The target is a thiamine phosphate synthase/TenI domain-containing protein from Sphingomonadaceae, possibly just one domain of it. The binder is a nanobody, numbered sequentially along its chain.

Target sequence: MANLNRNIDPRRHAWLMTDPRIDDALFATLRALPPGAGVVFRHYDLSRGERHRLFLRVRRLAQARGLRISAGGGLPGAPAHGGPRAATYPVHDRRQAVAARRAGATWLFVSPVHATRSHPGTTPLGIRRAVALAQGGGGRRVALGGMTAARWLRLRYYGFDGWAAIDGLTAR

Starting nanobody: QVQLVESGGGLVQAGGSLRLSCAASGFTISSDIVAWYRQAPGKEREWVAAISPNGGSTKYADSVKGRFTISRDNAKNTVYLQMNSLKPEDTAVYYCYVSSDGDYWGQGTQVTVSA

Structure prediction before any mutation:
Amino acid sequence: MANLNRNIDPRRHAWLMTDPRIDDALFATLRALPPGAGVVFRHYDLSRGERHRLFLRVRRLAQARGLRISAGGGLPGAPAHGGPRAATYPVHDRRQAVAARRAGATWLFVSPVHATRSHPGTTPLGIRRAVALAQGGGGRRVALGGMTAARWLRLRYYGFDGWAAIDGLTAR
Amino acid sequence: QVQLVESGGGLVQAGGSLRLSCAASGFTISSDIVAWYRQAPGKEREWVAAISPNGGSTKYADSVKGRFTISRDNAKNTVYLQMNSLKPEDTAVYYCYVSSDGDYWGQGTQVTVSA
Repeated sequence: MANLNRNIDPRRHAWLMTDPRIDDALFATLRALPPGAGVVFRHYDLSRGERHRLFLRVRRLAQARGLRISAGGGLPGAPAHGGPRAATYPVHDRRQAVAARRAGATWLFVSPVHATRSHPGTTPLGIRRAVALAQGGGGRRVALGGMTAARWLRLRYYGFDGWAAIDGLTAR
Repeated sequence: QVQLVESGGGLVQAGGSLRLSCAASGFTISSDIVAWYRQAPGKEREWVAAISPNGGSTKYADSVKGRFTISRDNAKNTVYLQMNSLKPEDTAVYYCYVSSDGDYWGQGTQVTVSA
């Protein structure tokens, strides 16, 4: 599939999964994302007030840069990530793919597609199972887990509209 | 198959105790922050507690400080929430959450605290 991807900027199809491990690089990473990219705000280790204050800063930057945004845990001011009526939905198996359809989710985040060093005891889905899960639901598909731009450029032809990463998108 | 399973919920009288468990299968959580959330009927999901991967840092919502203790046993791939001195306002479905490569939420376990 070489050369069909020359005019595609993979970063316009990327979603940043925010994480405390990004730490100081969070806002630099967000500023480096082009319009059309997305962010899933997580930070579930913060108290409600701390999390809400950080979210408002992230949302302001996302709006200014034309980024899509969703948030876990039902934060006001963003579409939800996961749960009933979620806009973005984490999918790790067929049961969750069905739940995502019931929720009416626009974006299904299929993970983990590839192995990562951070989770050596976790068996990834692998490409075949990830593609199969991507076919079983409505909406658009995002590949997550060990993803890079190069890996997404191969998967896009199998129905993956985007890719997501923590480390692979972090400005360093 | 990849899943988080909460257990240990139930009905308890005010002042009582419960211990919740969140066991991961199909993936390892020892490198991940784990949090407990709860959701009462008609309310938004509320953060309760969080624990670092090595267990050295714990955080609690003000409403549960001194009553709840989060802990982990990485050898068993499990996180616990010890809930003491329970109050009726603690009544909720309790969820565990793991921020691994993806987001993992459990299905929840009901805790009901009667007056």

The target's site is mostly loops, including Thr18 to Arg21, Arg42 to Ser47, and stretches around His81, His92 and His119. Every structure and change in binding described here is computed, not measured. Changed residues always belong to the binder, and the residues they contact belong to the target.

## Trial 1: positions 27, 102 and 104

Phe27Asn in CDR1 comes with Gly102Asp and Tyr104Pro in CDR3. The starting design has no reliable pose, so the old residues have no assignable contacts. With these changes, the binder likely ranks below the start. It also lacks a reliable pose, leaving no contacts to explain the drop.

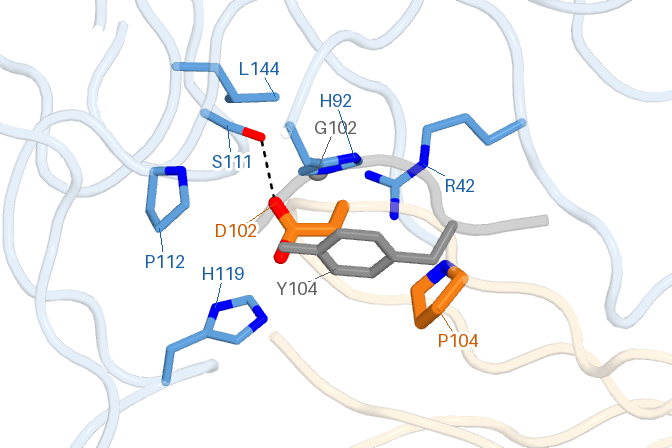
Gly102Asp and Tyr104Pro near target Arg42, His92 and His119, with old side chains gray, new ones orange and target residues blue. Only one of the repeated predictions is pictured each time, with dashes for its possible hydrogen bonds; the text counts only contacts that most of the models share.

## Trial 2: positions 27, 33 and 99

Phe27Trp and Ile33Tyr in CDR1 join Ser99Gln in CDR3, again on the unplaced starting design. From what the model says, the set likely enhances binding greatly, and it becomes the current lead.

A pose emerges, with Trp27 against His119 and Thr122, and Tyr33 against Pro20 and Asp45. Gln99 rests on Arg42 and hydrogen-bonds to Asp19 and the backbone of His43 and Tyr44, while its own backbone bonds to Arg21. Its longer amide side chain plausibly bridges these loops, though no single change can take the credit.

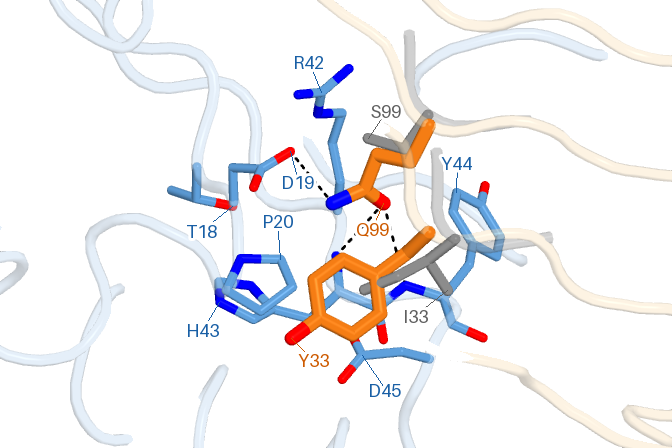
Ser99Gln and Ile33Tyr with target Asp19, Pro20 and Arg42 to Asp45.

## Trial 3: position 97

Tyr97Trp enlarges a CDR3 ring that lies against Tyr44. The change boosts predicted affinity for the target and is carried forward.

Trp97 keeps Tyr44 and also reaches Gly73, and binder Ala35 now meets Tyr44 too. The broader ring probably covers this patch more fully, although binder Asp32 gives up a salt bridge with Arg21.

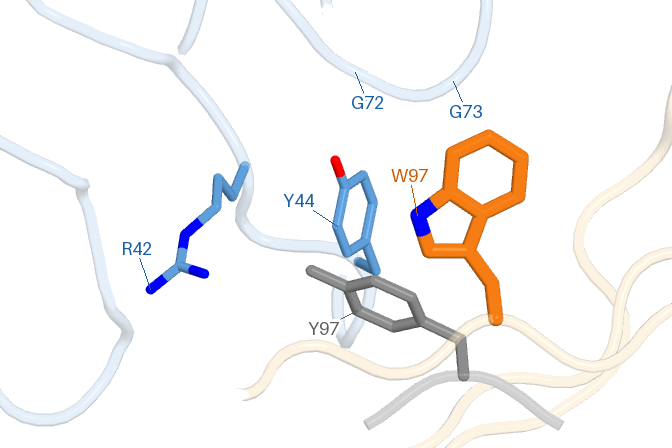
Tyr97Trp beside target Tyr44, Gly72 and Gly73.

## Trial 4: positions 103 and 104

Asp103Asn and Tyr104Phe alter CDR3. Asp103 forms a salt bridge with Arg42, hydrogen-bonds to Tyr44, touches His81 and bonds through its backbone to His92. Tyr104 packs against and hydrogen-bonds to His92. This binder is predicted to be a much weaker hit than the current lead.

Asn103 only grazes Tyr44, His81 and Pro90, while Phe104 keeps the packing without the hydrogen bond. Both keep roughly their old shape, which suggests that the lost charge, the lost hydroxyl or both matter.

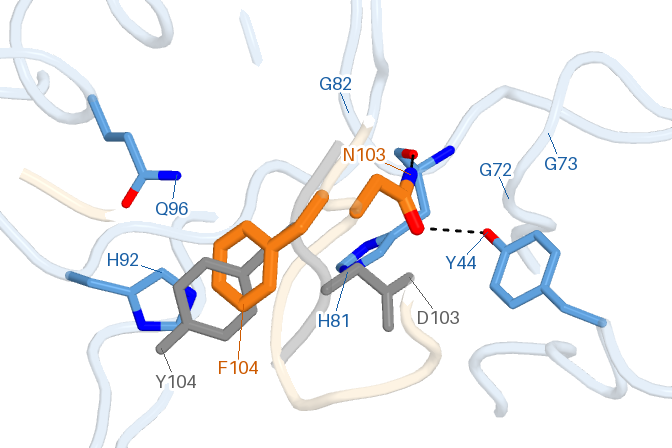
Asp103Asn and Tyr104Phe near target Tyr44, His81, His92 and Gln96.

## Trial 5: positions 33 and 102

Tyr33Ile restores the starting residue where tyrosine contacts Pro20, Arg21 and Asp45. Gly102Phe adds a ring where glycine merely brushes Arg42, His92, Ser111 and Leu144. With both, the binder likely ranks above the current lead, and so replaces it.

Phe102 settles against His92, Ser111, Pro112 and Leu144, and Ile33 against Pro20, Tyr44 and Asp45. Elsewhere, binder Val2 gains Pro112, Gly26 a backbone bond with Thr123, and Ser31 a hydrogen bond to His119. Filling a partly hydrophobic hollow at 102 is a plausible cause, but the two changes are not separated.

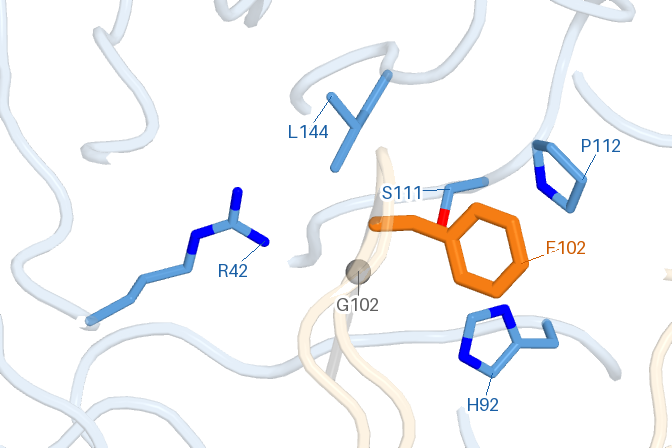
Gly102Phe among target Arg42, His92, Ser111, Pro112 and Leu144.

## Trial 6: position 103

Asp103Gly removes a side chain that, in the current lead, pairs with Arg42, hydrogen-bonds to His81 and rests on Pro90. The model indicates that this likely diminishes binding severely.

No dependable pose remains. This isolated change suggests that the carboxylate anchors CDR3, though glycine may also loosen the loop.

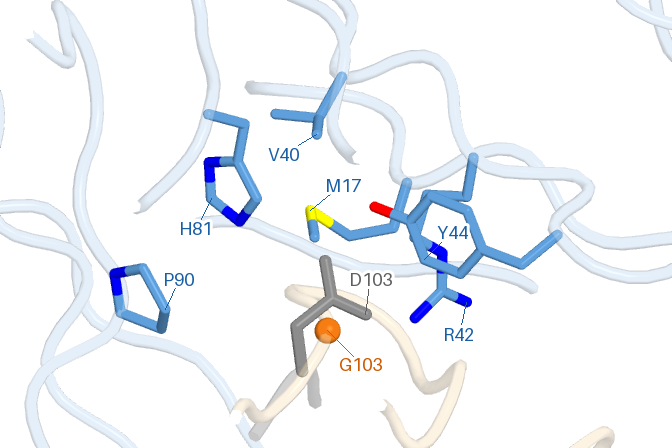
Asp103Gly, laid onto the earlier design's pose, near target Arg42, His81 and Pro90.

## Trial 7: position 33

Ile33Met replaces the branched side chain lying against Pro20, Tyr44 and Asp45. The change badly compromises predicted affinity.

Met33 keeps Tyr44 and Asp45 but loses Pro20, which both isoleucine and tyrosine reach. A flexible, unbranched chain may fill this spot less well, although that only partly explains so large a drop.

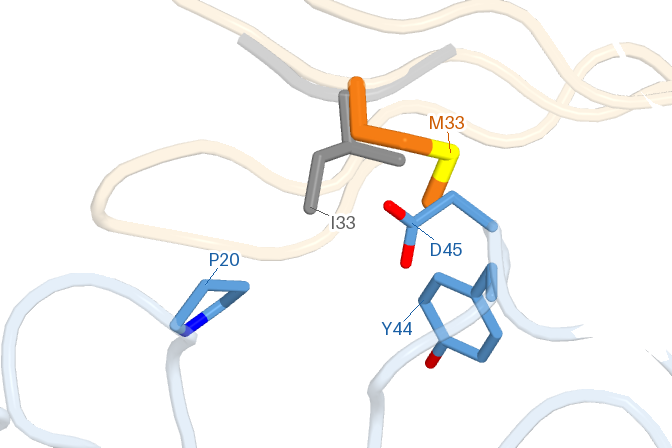
Ile33Met beside target Pro20, Tyr44 and Asp45.

## Trial 8: positions 26, 27 and 35

Gly26Phe, Trp27Tyr and Ala35Thr all fall in CDR1. Gly26 bonds backbone to backbone with Thr123, Trp27 leans on Thr122, and Ala35 on Tyr44. The resulting binder is a far weaker predicted hit than the current lead.

Phe26 finds no stable partner, Tyr27 shifts to hydrogen-bond with His119, and Thr35 scarcely meets Tyr44. Extra bulk at the two small positions may displace the loop, but the blame cannot be divided.

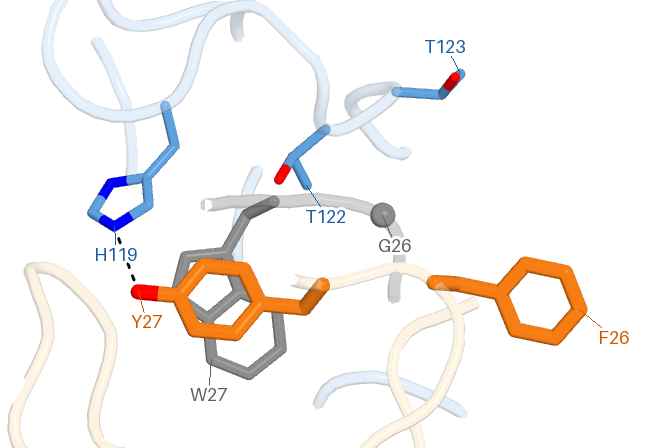
Trp27Tyr and Gly26Phe near target His119, Thr122 and Thr123.

## Trial 9: positions 33, 97 and 103

Ile33Tyr, Trp97Tyr and Asp103Gly change two residues that contact Tyr44, along with the partner of Arg42. With these, the binder likely ranks far below the current lead.

The model cannot place it reliably. Both tyrosines appear in an earlier, well-placed lead, whereas Asp103Gly alone abolishes the pose, making it the likeliest cause.

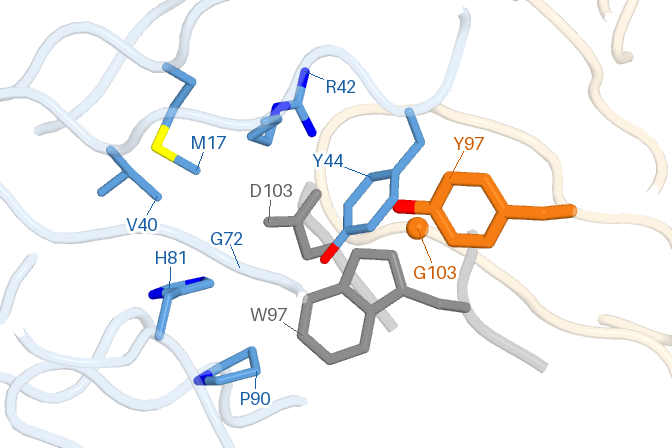
Asp103Gly and Trp97Tyr near target Arg42, Tyr44, His81 and Pro90.

## Trial 10: positions 31, 102 and 104

Ser31Ala, Phe102Tyr and Tyr104Phe remove or add hydroxyls. Ser31 hydrogen-bonds to His119, Phe102 fills the hollow by Leu144, and Tyr104 lies on His92 while bonding to Gln96. By the model's account, the set likely diminishes binding sharply.

Tyr102 keeps the packing and adds a hydrogen bond to His92, but Ala31 only skims Ser118 and His119, and Phe104 has no lasting contact. The new bond apparently cannot offset those losses, and may itself shift the loop.

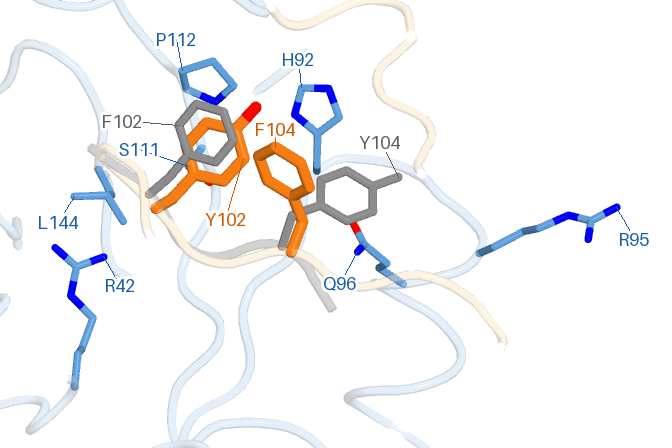
Phe102Tyr and Tyr104Phe near target His92, Gln96, Pro112 and Leu144.

## Trial 11: positions 31, 101 and 103

Ser31Phe, Asp101Glu and Asp103Tyr enlarge the partners of His119 and Arg42. Asp101 also forms a salt bridge with Arg21 and hydrogen-bonds to Thr116, Ser118 and His119. These changes heavily compromise predicted affinity.

The pose is no longer trustworthy. Losing Asp103 could be enough, so this says little about glutamate at 101.

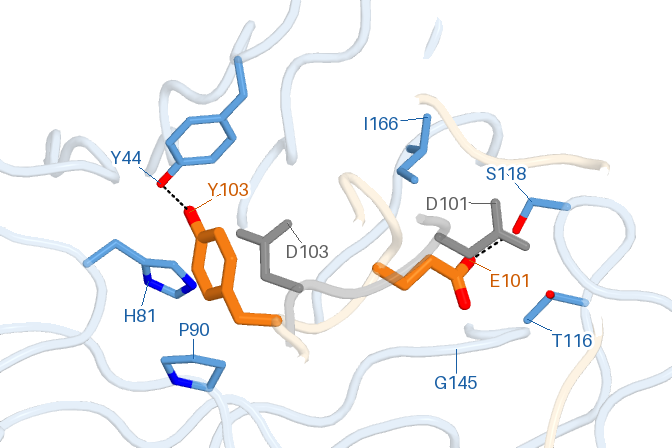
Asp103Tyr and Asp101Glu near target Tyr44, His81, Thr116 and Ser118.

## Trial 12: positions 97, 99 and 103

Trp97Tyr, Gln99Ser and Asp103Gly shrink the CDR3 residues that contact Tyr44, Asp19 and Arg42. The model makes this binder a much weaker hit than the current lead.

It has no convincing pose. Serine is probably too short to span glutamine's partners, but Asp103Gly masks any separate effect.

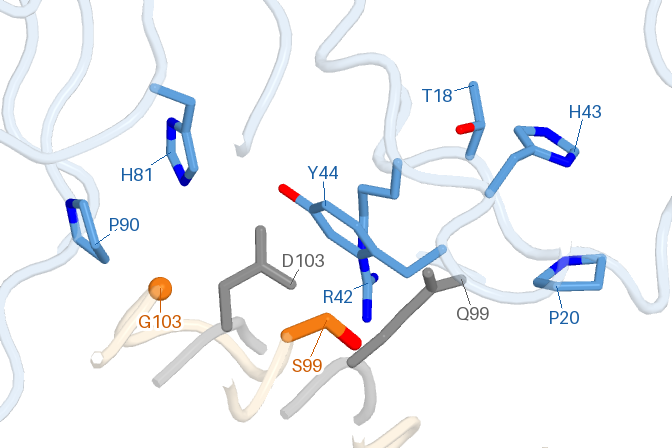
Gln99Ser and Asp103Gly near target Arg42, His43, Tyr44 and His81.

## Trial 13: positions 97, 101 and 104

Trp97Tyr, Asp101Leu and Tyr104Ile alter the contacts with Tyr44, with Arg21 and the His119 loop, and with His92 and Gln96, respectively. So changed, the binder likely ranks far beneath the current lead.

Tyr97 still meets Tyr44, but Ile104 holds nothing consistently. Leu101 packs against His119, Leu144 and Gly145 and bonds through its backbone to Ser111. That seems a poor exchange for aspartate's polar network, though the other changes may contribute.

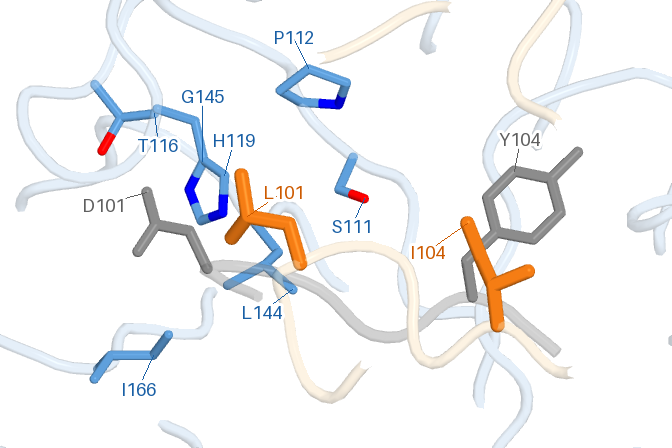
Asp101Leu and Tyr104Ile near target Ser111, His119, Leu144 and Gly145.

## Trial 14: position 101

Asp101Val alone replaces the partner of Arg21, Thr116, Ser118 and His119. According to the model, it likely diminishes binding greatly.

Val101 touches His119 and Leu144, but the salt bridge and hydrogen bonds vanish. Binder Gly26 and Ser31 also lose their bonds, as they do with Leu101. The aspartate may therefore hold the target's His119 loop where CDR1 can meet it.

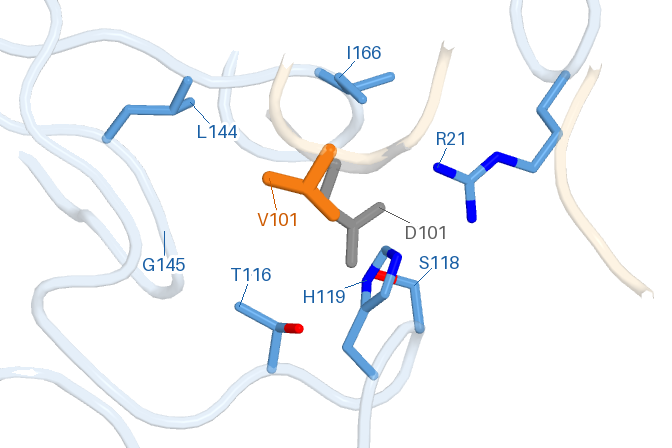
Asp101Val near target Arg21, Thr116, Ser118, His119 and Leu144.

## Trial 15: position 99

Gln99Pro replaces the amide that bonds to Asp19 and the backbone of His43 and Tyr44. The change severely compromises predicted affinity.

No credible pose survives. Proline cannot make those bonds and restricts the backbone, and either effect could unseat CDR3.

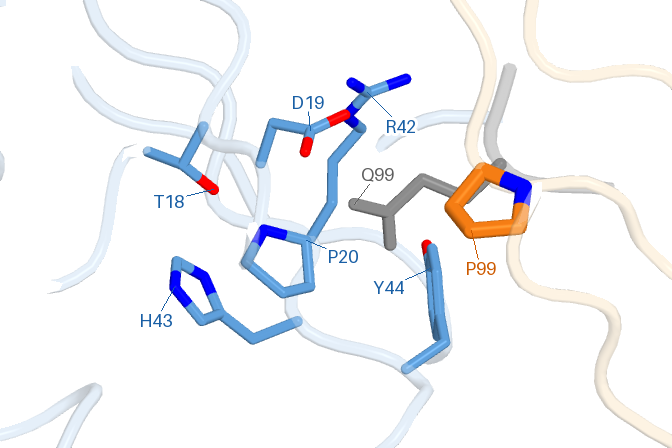
Gln99Pro near target Asp19, Arg42, His43 and Tyr44.

## Trial 16: positions 50 and 102

Ala50His enlarges a CDR2 residue resting on Asp45, while Phe102Val shrinks the one against His92, Ser111, Pro112 and Leu144. This binder is expected to be a far weaker hit than the current lead.

Its placement is uncertain. Earlier leads hold a pose with only glycine at 102, so lost bulk alone seems insufficient. Crowding by His50 or valine's branching may be responsible.

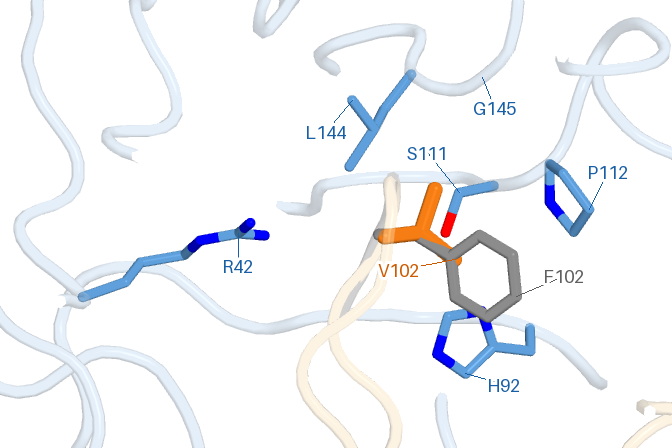
Phe102Val among target His92, Ser111, Pro112 and Leu144.

## What the predictions favor

The best design comes from trial 5 and carries Phe27Trp, Tyr97Trp, Ser99Gln and Gly102Phe. It ranks far above the start, with a confidently predicted interface.

Final sequence: QVQLVESGGGLVQAGGSLRLSCAASGWTISSDIVAWYRQAPGKEREWVAAISPNGGSTKYADSVKGRFTISRDNAKNTVYLQMNSLKPEDTAVYYCWVQSDFDYWGQGTQVTVSA

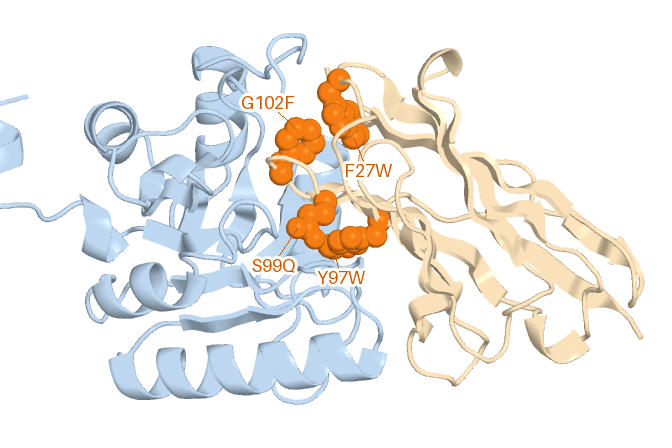
The final complex, with the target pale blue, the binder pale orange and side chains that differ from the start as orange spheres.

The predictions favor a CDR3 with polar anchors and aromatic packing. Single changes support binder Asp101 for target Arg21 and the His119 loop, Asp103 for Arg42 and His81, and Gln99 for Asp19 and the His43 and Tyr44 backbone. They also favor tryptophan over tyrosine at 97 and isoleucine over methionine at 33, both against target Tyr44.

Grouped changes give weaker support to binder Phe102 in the hollow by target Leu144, Tyr104 at His92 and Gln96, Trp27 at Thr122, Ser31 at His119, and small residues at binder positions 26, 35 and 50.

The predictions argue against removing either CDR3 aspartate, putting proline at 99, or trading the polar contacts at 101 for hydrophobic ones.